Biochemist: This site mixes exposed hydrophobic side chains with acidic ones, so a binder has to cover greasy surface without stranding charges. The target is the glycine cleavage system H protein from an unclassified Acidobacteriota bacterium.

Target sequence: MSNPSDLKYTQTHEWIRVEGTKGTVGITDFAQHELGDIVFVEAPAPGTSLSAGSPMGSVESVKAVSEVNAPLSGAVAEVNPELADHPELLNQDPYGKGWILKMTLSDPGALGGLMDAAAYEKYVAEVTH

Starting minibinder: SPDEREEARLEREIEELREEFLREYAEAEEAGDEERQPELIADTRRRKRALMERLEEVRRRLAQ

The two are predicted to dock like this:
Amino acid sequence: MSNPSDLKYTQTHEWIRVEGTKGTVGITDFAQHELGDIVFVEAPAPGTSLSAGSPMGSVESVKAVSEVNAPLSGAVAEVNPELADHPELLNQDPYGKGWILKMTLSDPGALGGLMDAAAYEKYVAEVTH
Amino acid sequence: SPDEREEARLEREIEELREEFLREYAEAEEAGDEERQPELIADTRRRKRALMERLEEVRRRLAQ
């Protein structure tokens, strides 16, 4: 699955789609492949403050638990209600239905510090070989 | 405190549940029991949700 060009990416394999002062956050296709079958997703409640690069939640698979880091600073606006019963959406559709949370950005200009799709693809190639 | 002991107990139960799940899932995979794997996942989700809800309550009391 290719990495969508309208997203920005982190070194810890989160993506964010930014629309004005709002962001939608999930994990990349690479991350879900590395994790395996996902069985549980923990996300912070709406209203929670997020700090860029700091843990905001976790994803548990049949073989590992991984922290999910906030791509940018802000506050949680909404958590994906489907993930409580359908965490496999992170495996099946990581860039679409598998979104984890939506947030309001406190500093949208920080987006420039994240990788675009081409930079992320190069980064993933370097860390896997 | 009683809440601190309850927090620790719940954290141990969550870790034990994870270890139990990993073992049973690996056994089902080795046996080729494709029907058991989804059942294990669903059961583990239900049990973990209950423990996490209780843990969140305890943590709220400790934060007050």

Structural biologist: All structures and outcomes here are computer predictions, not measurements. Two binder helices face the site. The first lies against the target's Val39 and its stretch from Glu60 to Val65. The second crosses target Val39 and Phe40 and reaches the short helix around Ala84. Every replacement is made in the binder, on the current lead, which is initially the starting design.

Biochemist: What happens with R18E+F21H? Binder Arg18 rests against target Glu60 and Val65, and Phe21 against target Val39.

Structural biologist: The design underperforms in silico and has no reliable placement. A carboxylate near target Glu60 may be repelled, and histidine offers a valine less nonpolar surface, but the two effects can't be separated.

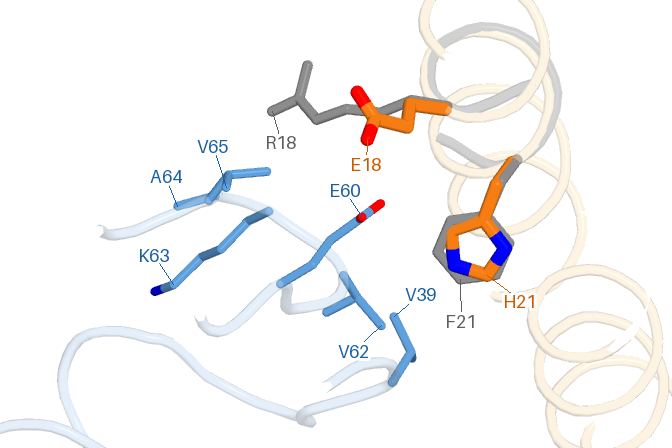
R18E+F21H laid onto the earlier pose near target Val39, Glu60 and Val65, with old side chains gray, new ones orange and target residues blue. Dashes in these pictures mark polar contacts in a single prediction; a bond that most other predictions lack is treated as absent in the text.

Biochemist: And R18Y+K48M? Besides Arg18, that replaces binder Lys48, which lies on target Phe40 and forms a salt bridge with Glu60.

Structural biologist: Predicted affinity is about unchanged, so the lead stays. The binder shifts, with Tyr18 contacting target Val39, Glu60 and Val65 and hydrogen bonding to the backbone of Ser61 and Ala64. Met48 keeps the Phe40 contact. The new contacts may offset the lost salt bridge.

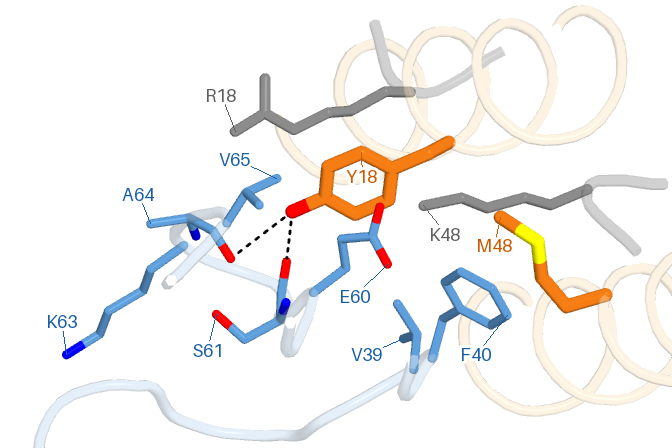
R18Y+K48M with target Val39, Phe40, Glu60, Ser61, Ala64 and Val65.

Biochemist: R45W+K48W replaces Lys48 along with Arg45. That arginine hydrogen bonds to the target backbone at Val39 and Asp85, touches Pro87 and pairs with Glu88.

Structural biologist: The modelled interaction gets weaker, and the pose is uncertain. Two rigid indoles probably can't reproduce the reach and polar contacts of two flexible cations.

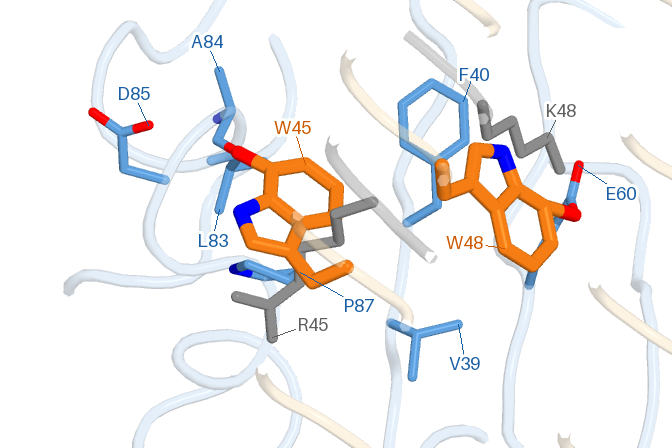
R45W+K48W with target Val39, Phe40, Glu60, Asp85 and Pro87.

Biochemist: What about K48N alone, at the position touching target Phe40 and Glu60?

Structural biologist: The predicted effect is negative, with no dependable pose. Since methionine is tolerated alongside Tyr18, charge may not be the whole explanation. Asparagine also lacks the long nonpolar stem that can lie on Phe40.

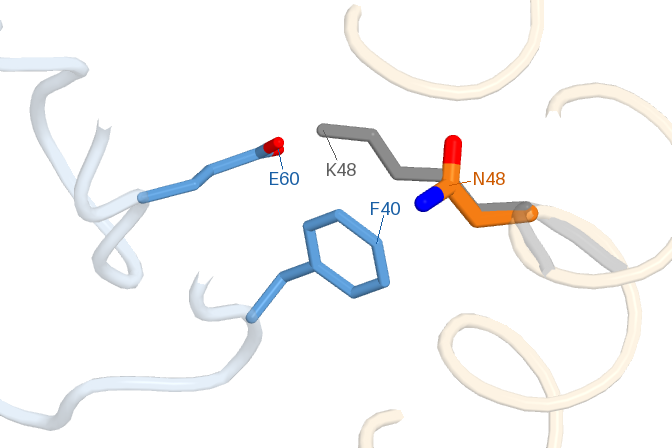
K48N laid onto the earlier pose beside target Phe40 and Glu60.

Biochemist: I41Y+R45K changes binder Ile41, which sits on target Val39, and Arg45 with its backbone hydrogen bonds.

Structural biologist: Predicted affinity is lower, and the binder finds no clear position. Lysine keeps the charge but lacks arginine's spread of hydrogen bond donors, while tyrosine may be too bulky. Either could be responsible.

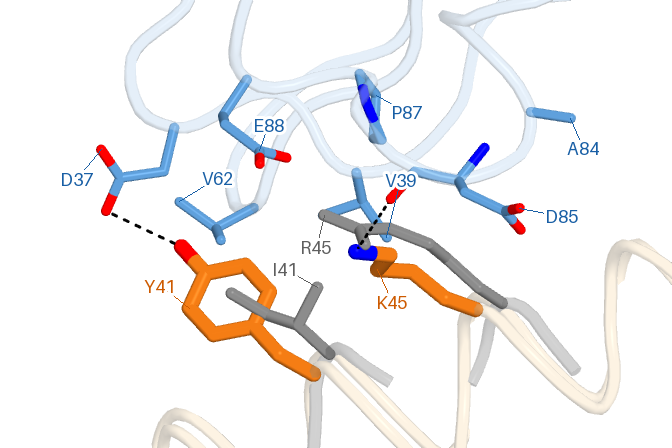
I41Y+R45K with target Val39, Asp85, Pro87 and Glu88.

Biochemist: How does L22F fare? Binder Leu22 touches only target Val62.

Structural biologist: It outperforms in silico and becomes the current lead. Phe22 spreads across target Glu60, Val62, Lys63, Ala64 and Val65. The broad ring seems to cover a loop that leucine reaches only at one point.

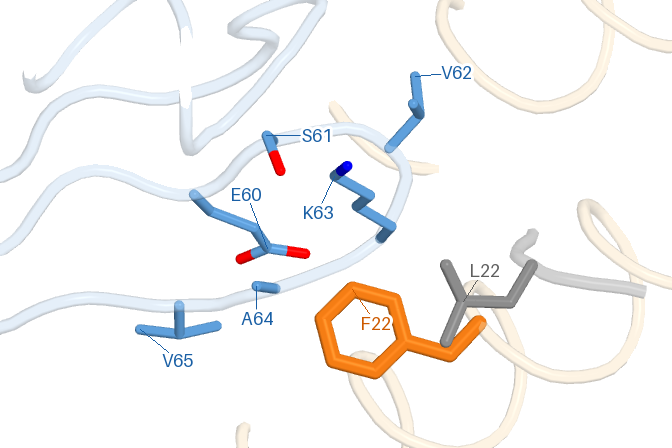
L22F beside the target stretch from Glu60 to Val65.

Biochemist: F22L+E29K takes that ring off the loop and changes binder Glu29, which has no steady target contact.

Structural biologist: This underperforms in silico. Leu22 again touches only target Val62, and Lys29 makes no lasting contact. Binder Arg18 gains a hydrogen bond to the target's Ser61 backbone, but the lost loop coverage probably matters more.

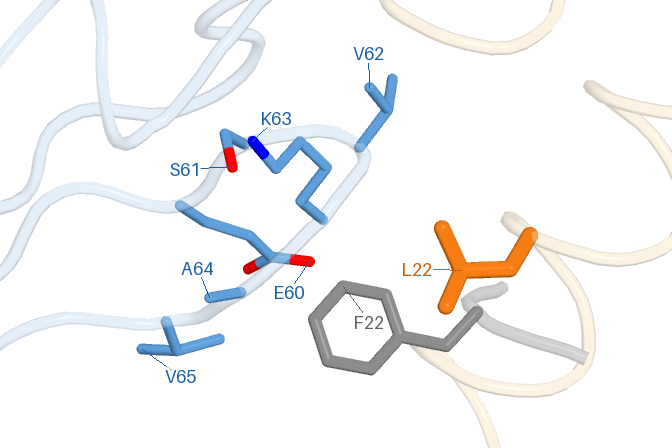
F22L with target Val62, Lys63, Ala64 and Val65.

Biochemist: And I41M+R45Q? In this lead, Ile41 touches target Val39, while Arg45 bonds to its backbone and rests on Pro87.

Structural biologist: The modelled interaction gets much weaker, leaving no trustworthy pose. Glutamine is shorter than arginine and neutral, and methionine is floppier than isoleucine. Both could loosen the second helix.

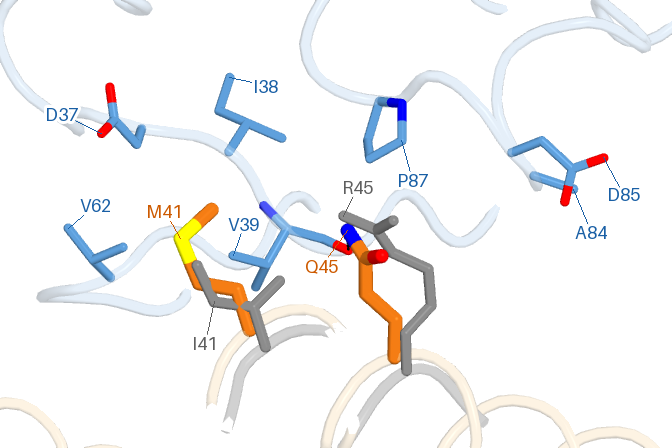
I41M+R45Q with target Val39, Asp85 and Pro87.

Biochemist: F22H+M52Q replaces the loop-covering Phe22 and binder Met52, which contacts target Glu42.

Structural biologist: Here the predicted effect is negative. His22 hydrogen bonds to target Glu60 and touches Val62 but leaves the rest of the loop. Gln52 only grazes Glu42, and binder Phe21 loses its contact with target Val62. One new hydrogen bond apparently doesn't repay the lost packing.

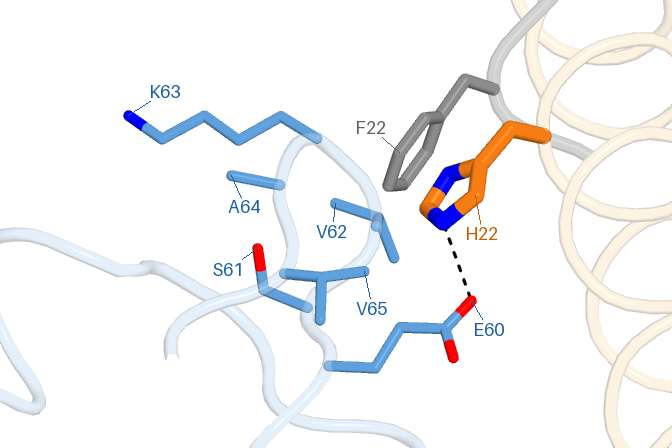
F22H with target Glu60, Val62 and the neighboring loop residues.

Biochemist: What does F22Q+K48V do? Phe22 covers the target's Val62 loop, and Lys48 spans target Phe40 and Glu60.

Structural biologist: Predicted affinity falls sharply, and the placement is unresolved. Glutamine has no aromatic face and valine has neither reach nor charge, so both helices may lose their grip.

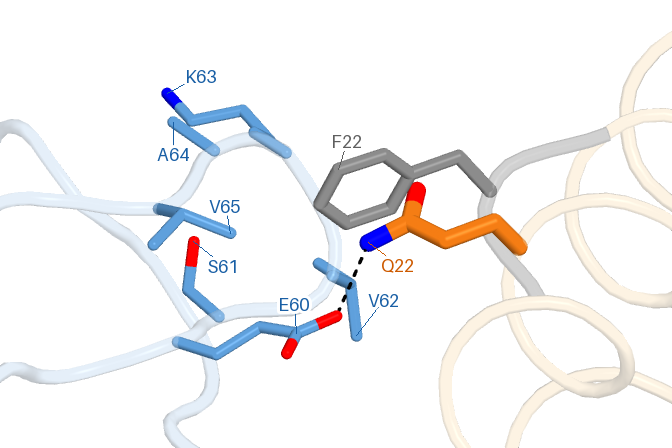
F22Q beside target residues Glu60 through Val65.

Biochemist: In F21M+Y25H, both old binder rings touch target Val62, and Phe21 also touches Val39.

Structural biologist: The modelled interaction gets stronger, and both replacements are carried forward. Met21 contacts target Val39, Glu60, Ser61 and Val62, while His25 touches Val62 and Lys63. The second helix adjusts too: Ile41 moves to target Asp37, Thr44 meets Val39, and Arg45 switches its backbone bond to Ile38. Smaller side chains may let the binder settle differently, though neither replacement can take the credit alone.

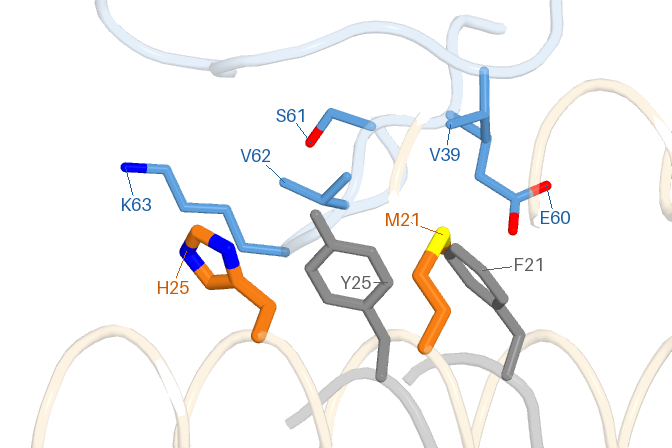
F21M+Y25H with target Val39, Glu60, Ser61, Val62 and Lys63.

Biochemist: What about F22H by itself? Phe22 now lies on target Val62, Lys63 and Ala64.

Structural biologist: Predicted affinity is lower. His22 touches only target Lys63, and binder His25 loses its contact with that lysine. This isolates position 22 and suggests that a smaller, polar ring can't supply phenylalanine's hydrophobic surface.

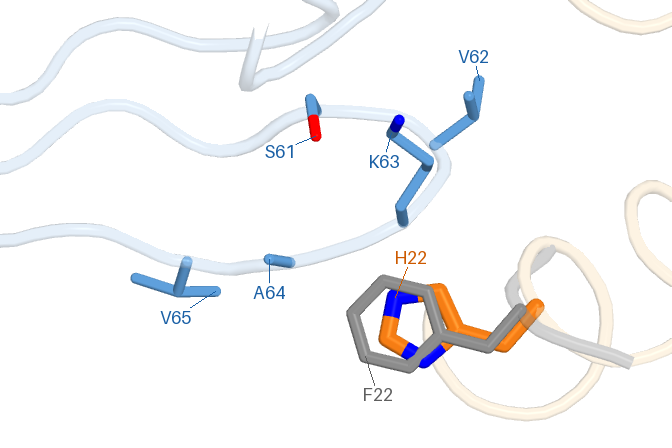
F22H with target Val62, Lys63 and Ala64.

Biochemist: And R45Y? Arg45 currently bonds to the target's Ile38 backbone, lies against Val39 and Pro87, and forms a salt bridge with Glu88.

Structural biologist: The predicted effect is strongly negative, with no convincing pose. Tyrosine can pack, but its one hydroxyl is probably a poor substitute for a charged guanidinium among backbone carbonyls and acidic side chains.

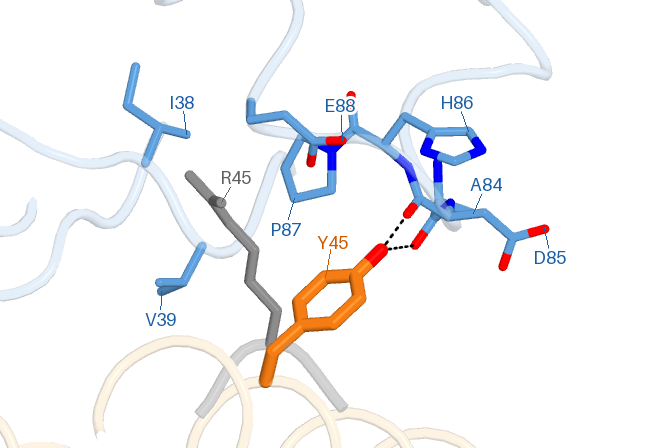
R45Y with target Ile38, Val39, Pro87 and Glu88.

Biochemist: R18H+M21I changes Arg18, which pairs with target Glu60 and touches Val65, and Met21, which runs from target Val39 to Val62.

Structural biologist: It underperforms by a wide margin in silico. His18 hydrogen bonds to target Glu60 but loses Val65, and Ile21 keeps only Val62. Both side chains seem too short to cover the same ground.

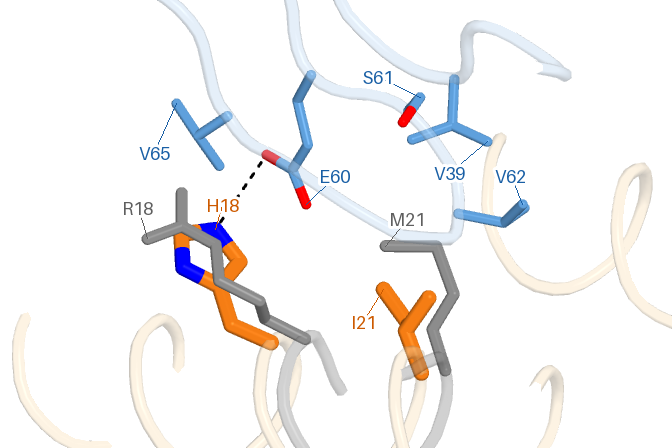
R18H+M21I with target Val39, Glu60, Ser61, Val62 and Val65.

Biochemist: How about I41S, where the isoleucine leans on target Asp37?

Structural biologist: Predicted affinity is much lower, and no pose is well defined. That one contact hardly explains so large a loss. Isoleucine may provide nonpolar bulk that helps seat the helix, which serine cannot.

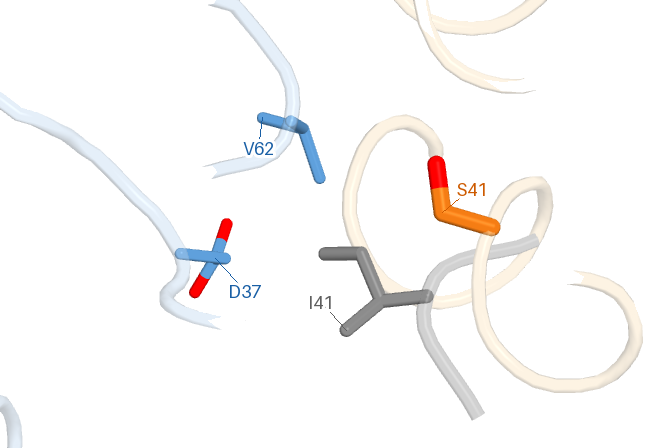
I41S laid onto the earlier pose near target Asp37 and Val62.

Biochemist: R18V replaces the arginine spanning target Glu60 and Val65.

Structural biologist: The modelled interaction weakens greatly, and the binder can't be placed with confidence. Valine probably can't span those residues, and it suits a helix less well. Given the Tyr18 design, reach and hydrogen bonding may matter more than charge itself.

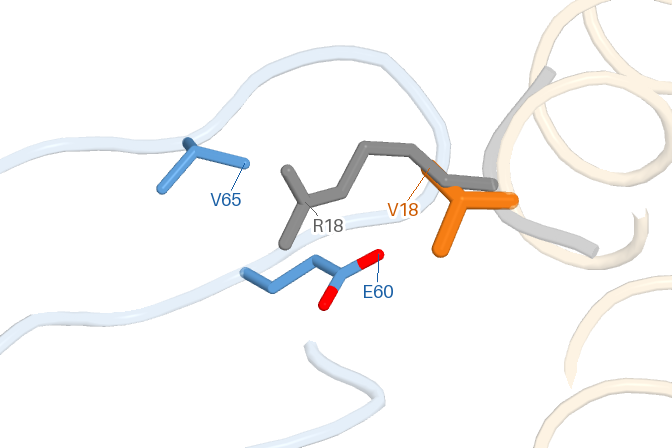
R18V laid onto the earlier pose beside target Glu60 and Val65.

Biochemist: And M21F+T44Y? Met21 touches target Val39, Glu60, Ser61 and Val62, and Thr44 just Val39.

Structural biologist: Predicted affinity is higher, making this the current lead. Phe21 touches only target Val62, but Tyr44 lies on Val39, Phe40 and Glu60 and hydrogen bonds to that glutamate. Binder Ile41 now contacts target Val39 and Val62, and Arg45 regains the Val39 backbone. Tyrosine's ring and hydroxyl plausibly suit this mixed surface, though its effect isn't isolated from the return of Phe21.

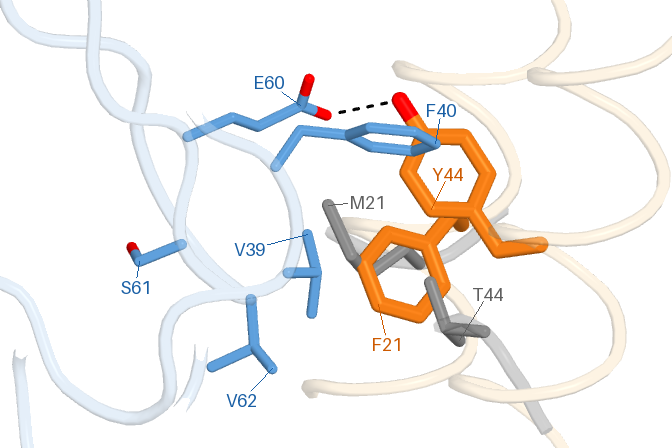
M21F+T44Y with target Val39, Phe40, Glu60 and Val62.

Biochemist: F22L+Y44T replaces Phe22 on the target's Val62 loop and Tyr44 on target Val39, Phe40 and Glu60.

Structural biologist: The design underperforms badly in silico. Leu22 merely brushes target Val62, and Thr44 makes no steady contact. Binder Ile41 and Arg45 lose contacts as well. Removing an aromatic ring from each helix probably leaves too little of the site covered.

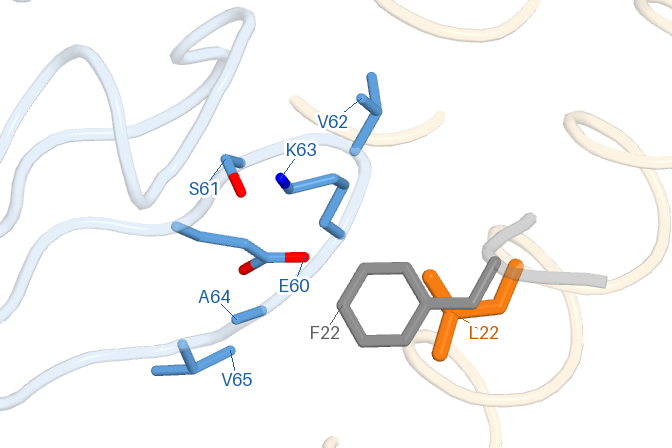
F22L beside target Val62, Lys63 and Ala64.

Biochemist: So which design is best overall?

Structural biologist: The one produced by M21F+T44Y, which differs from the start by L22F+Y25H+T44Y. Its predicted affinity is far higher than the start's, and its modelled interface is confident.

Final sequence: SPDEREEARLEREIEELREEFFREHAEAEEAGDEERQPELIADYRRRKRALMERLEEVRRRLAQ

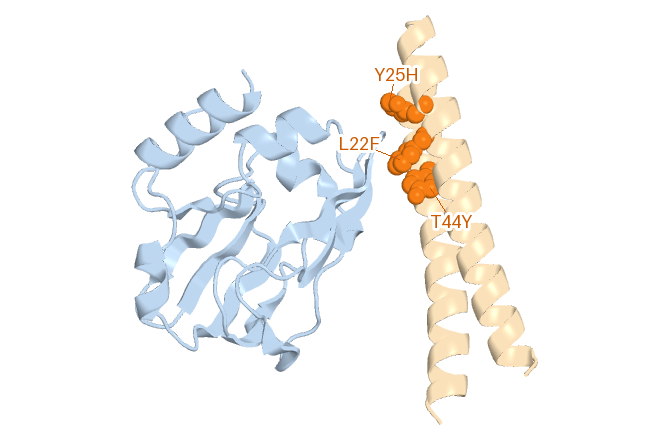
The final complex, with the target pale blue, the binder pale orange and side chains that differ from the start as orange spheres.

Biochemist: What does this target want from a binder?

Structural biologist: The predictions favor hydrophobic cover over the target's Val39, Phe40 and Val62 loop, edged by long polar side chains. On the binder's first helix, Phe22 has the clearest support. Phenylalanine or methionine at 21 and histidine at 25 help surround target Val62, while position 18 favors a long hydrogen bond donor such as arginine beside Glu60.

On the second helix, they favor nonpolar Ile41, a tyrosine at 44 that both packs and bonds to target Glu60, and Arg45 reaching the target backbone. Position 48 suits a long side chain such as lysine over target Phe40. Binder Arg49 bonds to the target's Ala84 backbone and pairs with Asp85, although no design varies it.

They disfavor leucine or polar residues at 22, short side chains at 18, 41 and 48, and replacing Arg45. Several of these preferences rest on paired replacements, and all remain predictions.